# Recognition of tubulin-specific chaperone A by a helical minibinder

The starting design was a 65-residue minibinder that laid two helices against a helical face of tubulin-specific chaperone A from Coemansia. All structures and binding effects described here were computed, not measured.

Target sequence: MSSAPLAAPILRSLKIKTGAVKRLVREREVYILELDQQRDRIETLRKKEGVEGADIRKQNEVLEETLQMIPYMERRIREAMQDLENLVIASKKDDTLAVPELCDADEAIAAAKQALPDSKEVKHAAGPLA

Starting binder: MRSERLRLLLESIQRKLSRARLMIEAALDAAGSEIPEETRKEIKEIVKNAVDRIKNKIDEFLAEN

Structure prediction before any mutation:
């Protein structure tokens, strides 16, 4: 059969959705890094003399906003990952699509699964409680 | 091909849209019953669709360029 798939709309959709999953995973990582930086900033402020409670409270509000972004992004990643996985499954039933775009999609799905909390990764605080 | 700076800019726009949507939803939740539940739901859906459409256009552009 042809060495290259002829379903150009499917290839385009695979590329779009793969990129979307990868960008959402990266966006979640940005918020995790922001969270760590905000926690360090608050700890440093608490140790300074003359720091006002209003300054600490304001920084905690920024921290809470970032905390809300993380579960929101996890939901968005799960939705995008499921959408991409459905396209991959449908595309593999059409054997004319043995292309790099399917491999890239599978890799993005695997990376998303590994990044999300239910990827069998035990949170440090939860894991060592025993 | 495409400049790395343009890609980073477009990804920054997507992040700003994500944060703005969540801030709007939080404000609607804080208003509570002062805004009828169906109205809050409709506004949230409008915002979700607008943000998704813009992010999808960015995704399409980055996939092609």
């Amino acid at each position: 059969m042809s060495s290259a798939p002829l379903a150009a709309p499917i290839l385009r959709s695979l590329k779009i959705k793969t990129g979307a999953v990868k960008r959402l995973v990266r966006e979640r990582e940005v918020y995790i890094l922001e969270l760590d930086q905000q926690r360090d900033r608050i700890e440093t402020l608490r140790k300074k003399e003359g720091v006002e409670g209003a300054d600490i409270r304001k920084q905690n509000e920024v921290l809470e906003e970032t905390l809300q972004m993380i579960p929101y992004m996890e939901r968005r990643i799960r939705e995008a990952m499921q959408d991409l996985e459905n396209l991959v499954i449908a595309s593999k039933k059409d054997d004319t699509l043995a292309v790099p775009e399917l491999c890239d999609a599978d890799e993005a799905i695997a990376a998303a699964k590994q990044a999300l909390p239910d990827s069998k990764e035990v949170k440090h605080a939860a894991g060592p409680l025993a | 091909m495409r400049s790395e700076r343009l890609r980073l800019l477009l990804e920054s726009i997507q992040r700003k849209l994500s944060r703005a949507r969540l801030m709007i939803e939080a404000a609607l939740d804080a208003a509570g019953s002062e805004i009828p539940e169906e109205t809050r739901k409709e506004i949230k859906e409008i915002v979700k669709n607008a943000v998704d459409r813009i992010k999808n256009k960015i995704d399409e552009f980055l996939a092609e360029n």

Binder helix 1 set L22 against target Q68, M69 and Y72, while S18 and R19 made polar contacts with target E27 and E34. Helix 2 presented acidic side chains to target R12, R23 and R76. Each mutant was compared with the parent sequence, the best design up to that point.

## 1. L62I + E64R

Binder L62 rested against target R23, and E64 formed a salt bridge with target R12. The mutations were predicted to diminish binding greatly. I62 kept its contact, but R64 had no steady partner, and binder D52 lost its bridge to target R76. Charge repulsion near target R12 was a plausible cause.

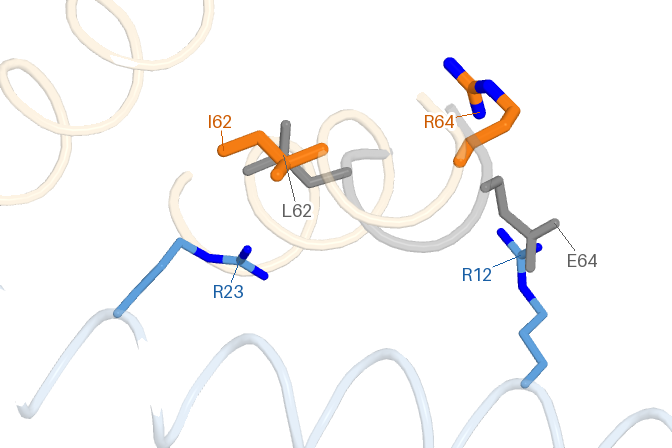
L62I + E64R near target R12 and R23, with old side chains gray, new ones orange and target residues blue. Only one of the repeated predictions is pictured each time, with dashes for its possible hydrogen bonds; the text follows the consensus of the predictions, so the two can differ.

## 2. S18H + R21K

Binder S18 hydrogen-bonded to target E27, and R21 to target Y72. The modelled interface deteriorated sharply, and the binder could no longer be placed reliably. Histidine may have been too large for the serine's niche, although the lysine could also have contributed.

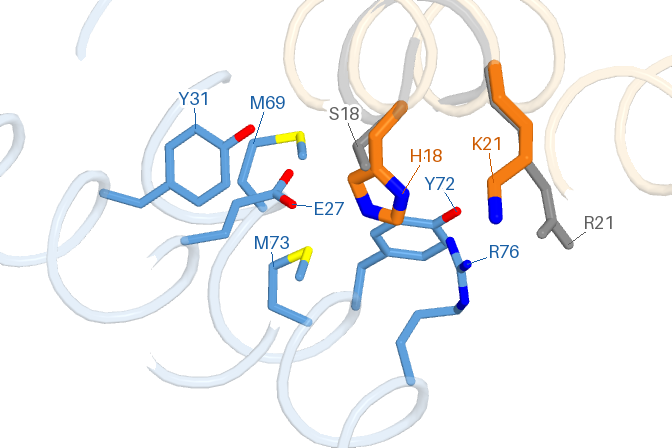
S18H + R21K, overlaid on the parent pose, near target E27, Y72 and R76.

## 3. R15K + R19Y

Binder R15 contacted target E27, V30 and Y31, while R19 bridged to target E34 and touched target M69. By the model, this mutant was far less likely to bind. No dependable arrangement emerged, perhaps because neutral tyrosine could not replace the salt bridge.

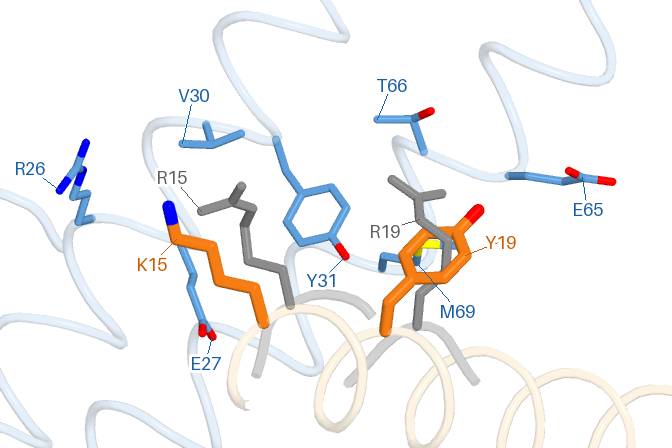
R15K + R19Y among target E27, V30, Y31 and M69.

## 4. Q14D + S18V

Binder Q14 only grazed target R23 and E27, the glutamate that accepted a hydrogen bond from binder S18. The predicted effect was strongly negative, leaving the binding mode uncertain. Valine lacks the hydroxyl for that bond, and aspartate may have repelled the same glutamate.

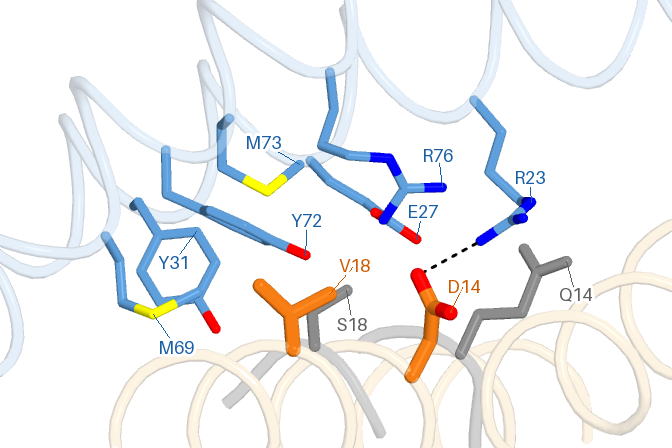
Q14D + S18V near target R23, E27 and M73.

## 5. R19M + M23Y

In the parent sequence, R19 paired with target E34 and M23 leaned on target E65. Predicted binding diminished steeply. The model found no convincing placement; the missing positive charge, the bulkier tyrosine or both could have been responsible.

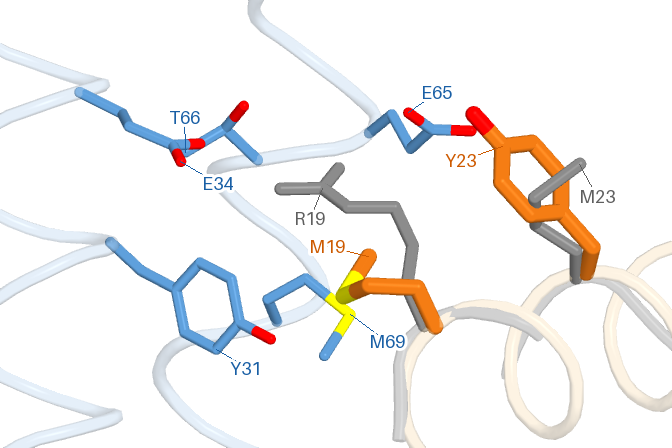
R19M + M23Y, overlaid on the parent pose, beside target E34, E65 and M69.

## 6. Q14K + E60L

Binder Q14 made only glancing contacts, whereas E60 bridged to target R12 and touched target I16. The modelled interface deteriorated severely and its geometry became uncertain. Leucine could not sustain the salt bridge, and lysine may have been unwelcome near target R23.

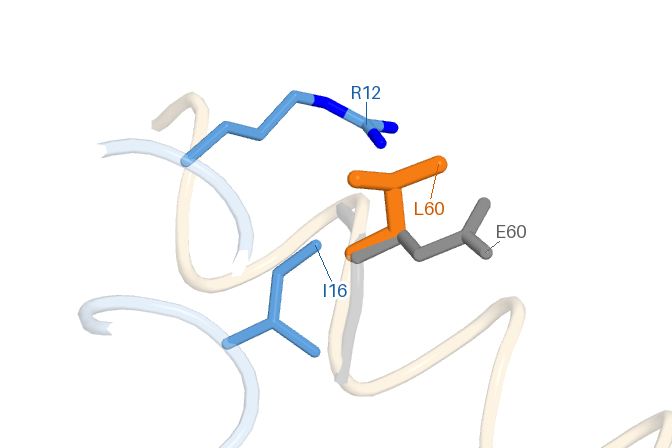
E60L, overlaid on the parent pose, beside target R12 and I16.

## 7. S18M + E64D

These mutations replaced the binder serine bonded to target E27 and shortened an acid paired with target R12. Binding became much less likely, by the model. D64 kept the bridge and M18 reached target L24 and M73, but binder K55 lost its bridge to target E27, and R21 its hydrogen bond to target Y72. The added nonpolar contact apparently did not repay the lost polar bonds.

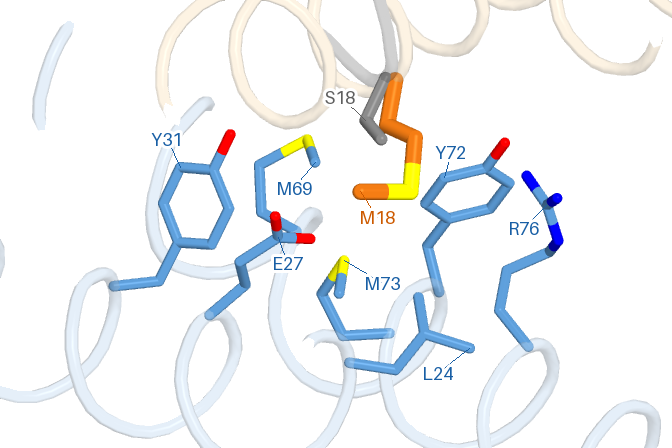
S18M among target L24, E27, Y72 and M73.

## 8. Q14Y + R21M

Binder Q14 brushed the target, while R21 lay against target Y72 and hydrogen-bonded to it. The pair was predicted to diminish binding substantially. Y14 reached target L24 and M21 stayed against target Y72 without the hydrogen bond, while binder K55 lost its bridge to target E27. The bulky tyrosine may have disturbed that pairing.

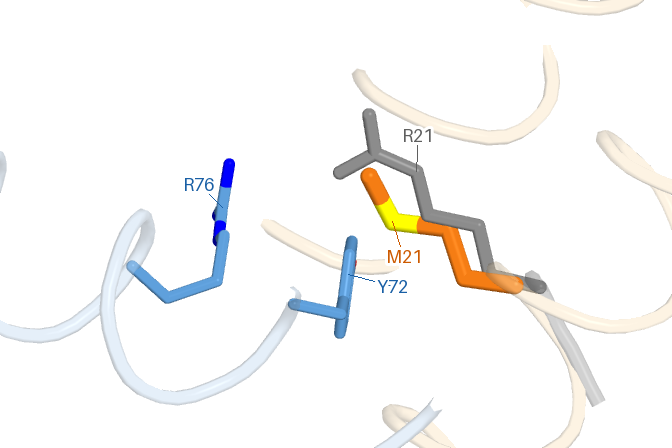
R21M beside target Y72 and R76.

## 9. E11D + R19E

Both binder residues made salt bridges, E11 with target R26 and R19 with target E34. The predicted effect was large and negative, with no trustworthy pose. Placing an acid near target E34 and E65 probably turned attraction into repulsion.

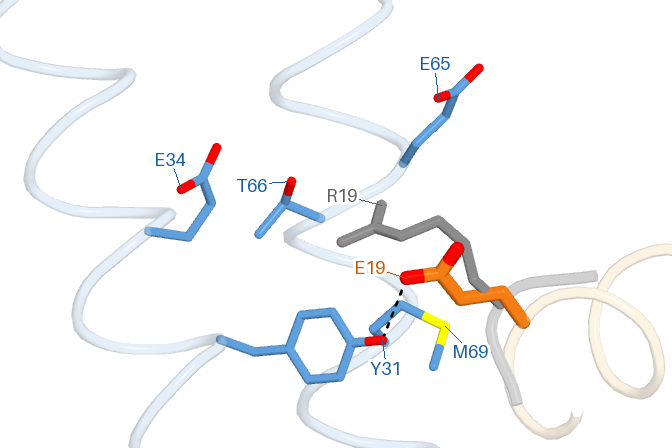
R19E near target Y31, E34 and E65.

## 10. E11R + R21L

Binder E11 touched target R23 and bridged to target R26; R21 bonded to target Y72 but sat near the like charge of target R76. The modelled interface improved, and this mutant became the parent sequence.

L21 lay against target Y72, whose hydrogen bond passed to binder E25, and Q14 settled against target R23. Binder M23 and L62 lost their contacts. Relief of repulsion with target R76 was a plausible benefit, though the mutations were not tested separately. The contacts offered no case for R11, which now sat near positively charged target R23.

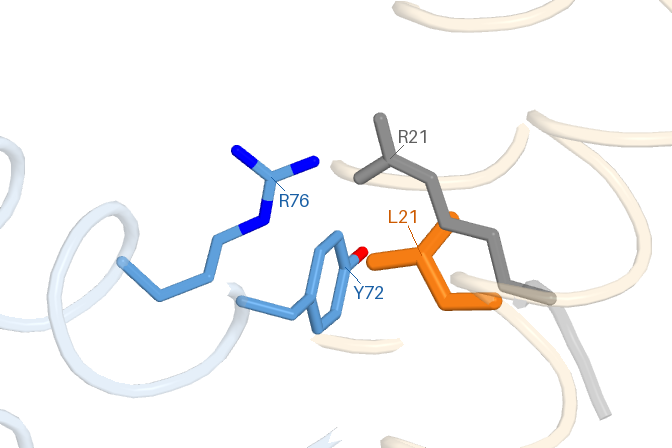
R21L beside target Y72 and R76.

## 11. K55D + D59Y

Binder K55 and D59 formed complementary salt bridges with target E27 and R23, respectively. Replacing them was predicted to diminish binding drastically. The binder had no well-defined position, plausibly because both bridges were removed and D55 would face another acid.

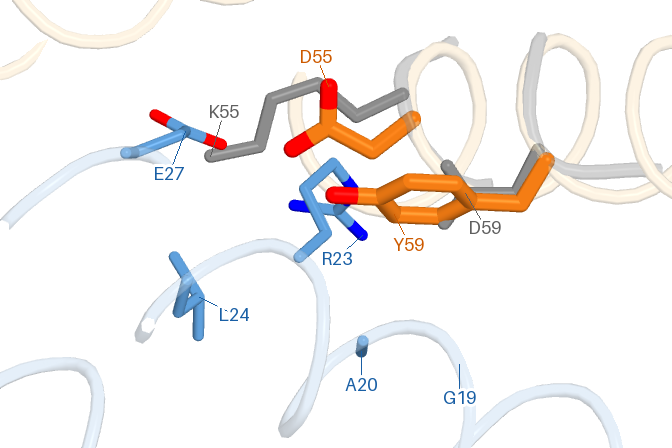
K55D + D59Y, overlaid on the parent pose, near target A20, R23 and E27.

## 12. L21M + L22Q

Both binder leucines touched target Y72, and L22 also met target Q68 and M69. The predicted effect was roughly neutral, so the parent sequence was kept. M21 merely skimmed the surface, while Q22 still lay against target M69 and Y72, suggesting that this patch did not strictly require leucine.

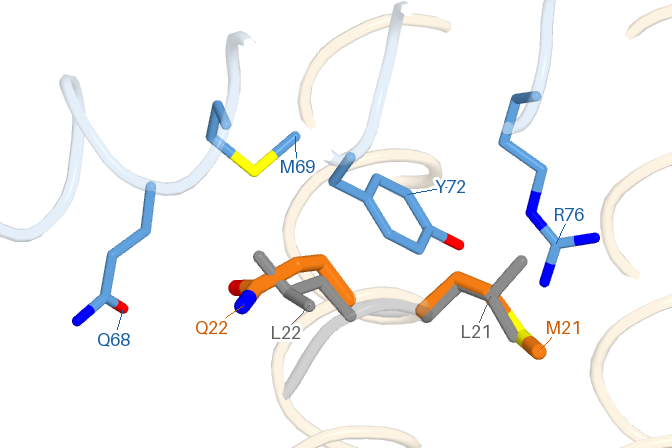
L21M + L22Q beside target Q68, M69, Y72 and R76.

## 13. R15Q + L22F

Binder R15 lay along target E27 and V30, with a backbone hydrogen bond to target Y31; L22 covered target Q68, M69 and Y72. Together the mutations were predicted to boost binding, and both were carried forward.

Q15 retained the arginine's contacts, nestled against target Y31 and added a hydrogen bond to the backbone of target E27. F22 covered the same patch as leucine, and binder R19 gained a bridge to target E65. A well-placed amide and a broader aromatic surface may each have helped.

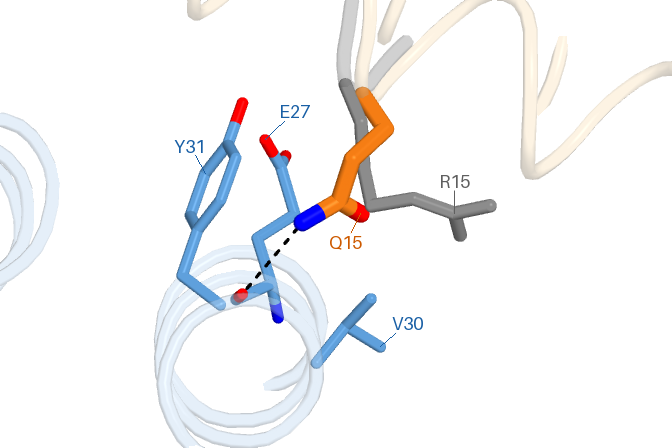
R15Q beside target E27, V30 and Y31.

## 14. N56D + A63E

Binder N56 touched target I16 and hydrogen-bonded to target R23, while A63 had no lasting contact. Predicted binding was essentially unchanged, and neither mutation was kept. D56 turned the hydrogen bond into a salt bridge, and E63 remained unengaged. With binder D59 already paired to that arginine, another acid perhaps added little.

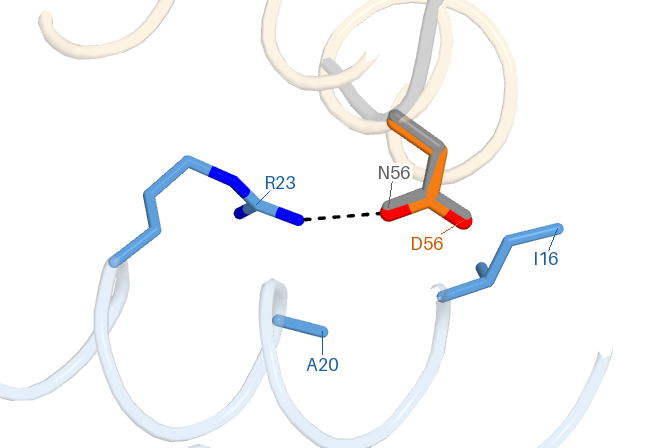
N56D beside target I16, A20 and R23.

## 15. R19V + E60R

Binder R19 now bridged target E34 and E65 and lay against target Y31 and M69; E60 paired with target R12. The mutant was far less likely to bind, by the model, and could not be positioned with confidence. Losing salt bridges at both ends of the interface was the likely reason.

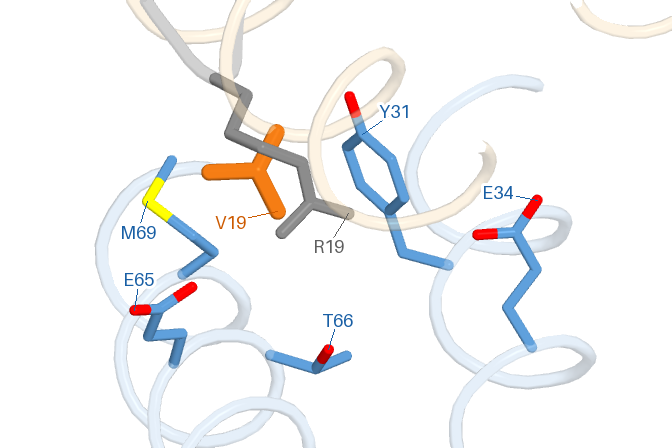
R19V among target Y31, E34, E65 and M69.

## 16. D52H + E60D

Binder D52 no longer had a steady partner, whereas E60 held target R12. The modelled interface deteriorated greatly, leaving no reliable pose. Aspartate preserved the charge but may have lacked the reach, although an effect of the histidine could not be excluded.

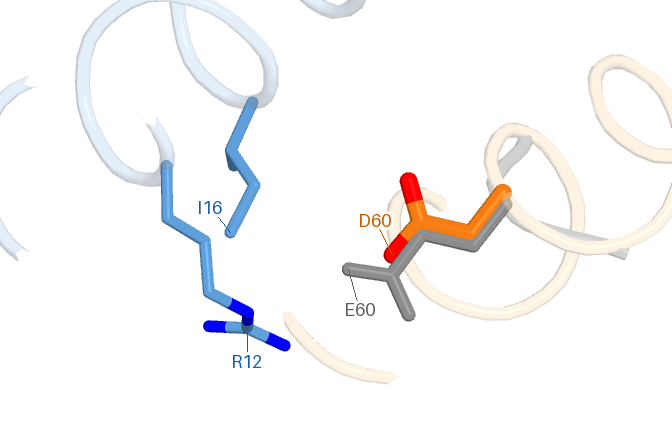
E60D, overlaid on the parent pose, beside target R12 and I16.

## 17. R11Y + F22Y

Binder R11 lay against target R26 despite their like charges, and F22 covered target Q68, M69 and Y72. The model showed little change, and the parent sequence stood. Each tyrosine kept its predecessor's partners, suggesting that neither the charge at position 11 nor a hydroxyl at 22 mattered much.

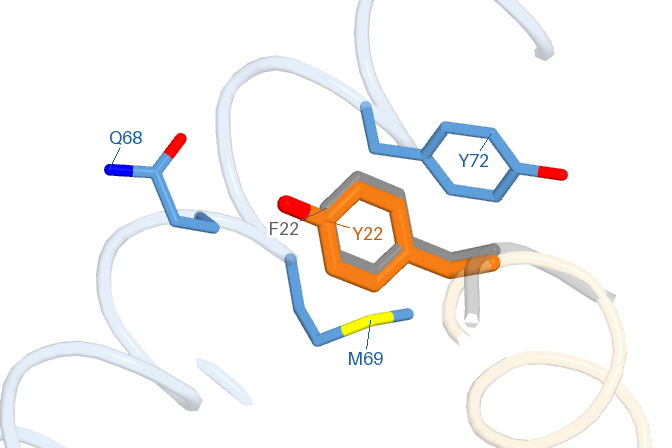
F22Y against target Q68, M69 and Y72.

## 18. R11H + Q15S

Binder R11 touched target R26, while Q15 fitted against target E27, V30 and Y31. The predicted effect was negative. H11 kept its contact, but S15 retained only the backbone hydrogen bond to target Y31, and binder N56 lost touch with target I16. Serine was probably too short to stand in for glutamine.

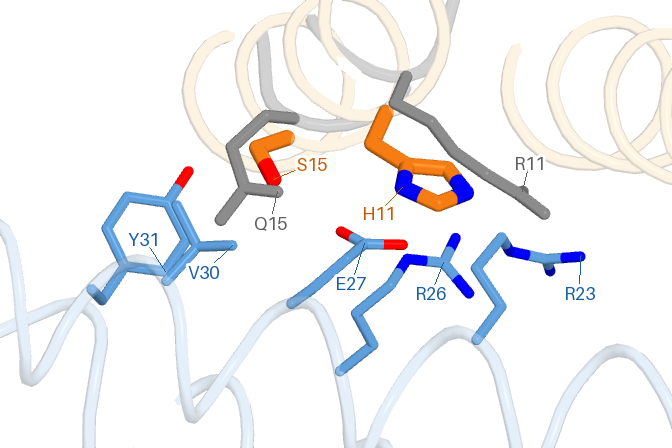
R11H + Q15S near target R26, E27, V30 and Y31.

## The resulting design and the target's preferences

The best design was mutant 13, carrying E11R + R15Q + R21L + L22F. Its interface was modelled with confidence, and it was predicted to be far more likely to bind than the starting design.

Final binder: MRSERLRLLLRSIQQKLSRALFMIEAALDAAGSEIPEETRKEIKEIVKNAVDRIKNKIDEFLAEN

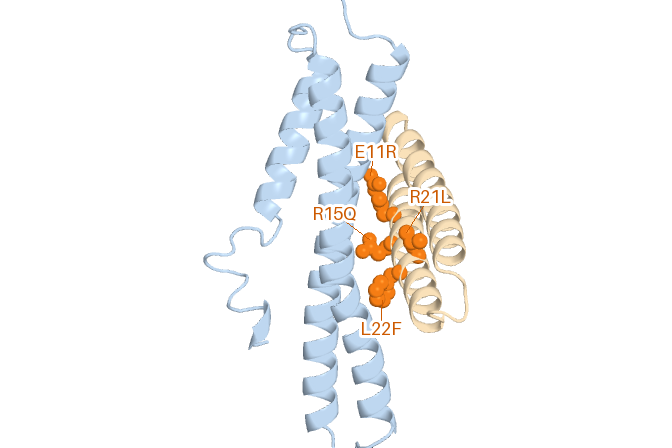
The final complex, with the target pale blue, the binder pale orange and side chains that differ from the start as orange spheres.

Because mutations came in pairs, preferences at single positions remain inferences. On binder helix 1, the predictions favored glutamine at 15 against target E27, V30 and Y31, a small hydrogen-bonding serine at 18, and arginine at 19 between target E34 and E65. Around target Y72, they favored an uncharged residue such as leucine at 21, an aromatic ring at 22 and a hydrogen bond from E25. Position 11 appeared tolerant.

On helix 2, the predictions favored complementary charges: K55 for target E27, D59 for target R23 with support from asparagine or aspartate at 56, and a full-length glutamate at 60 for target R12. By the model, the changes to avoid were removing or reversing these salt bridges, enlarging S18, and replacing R19 or Q14. Added nonpolar contact did not compensate in mutants that disrupted the polar network around target E27.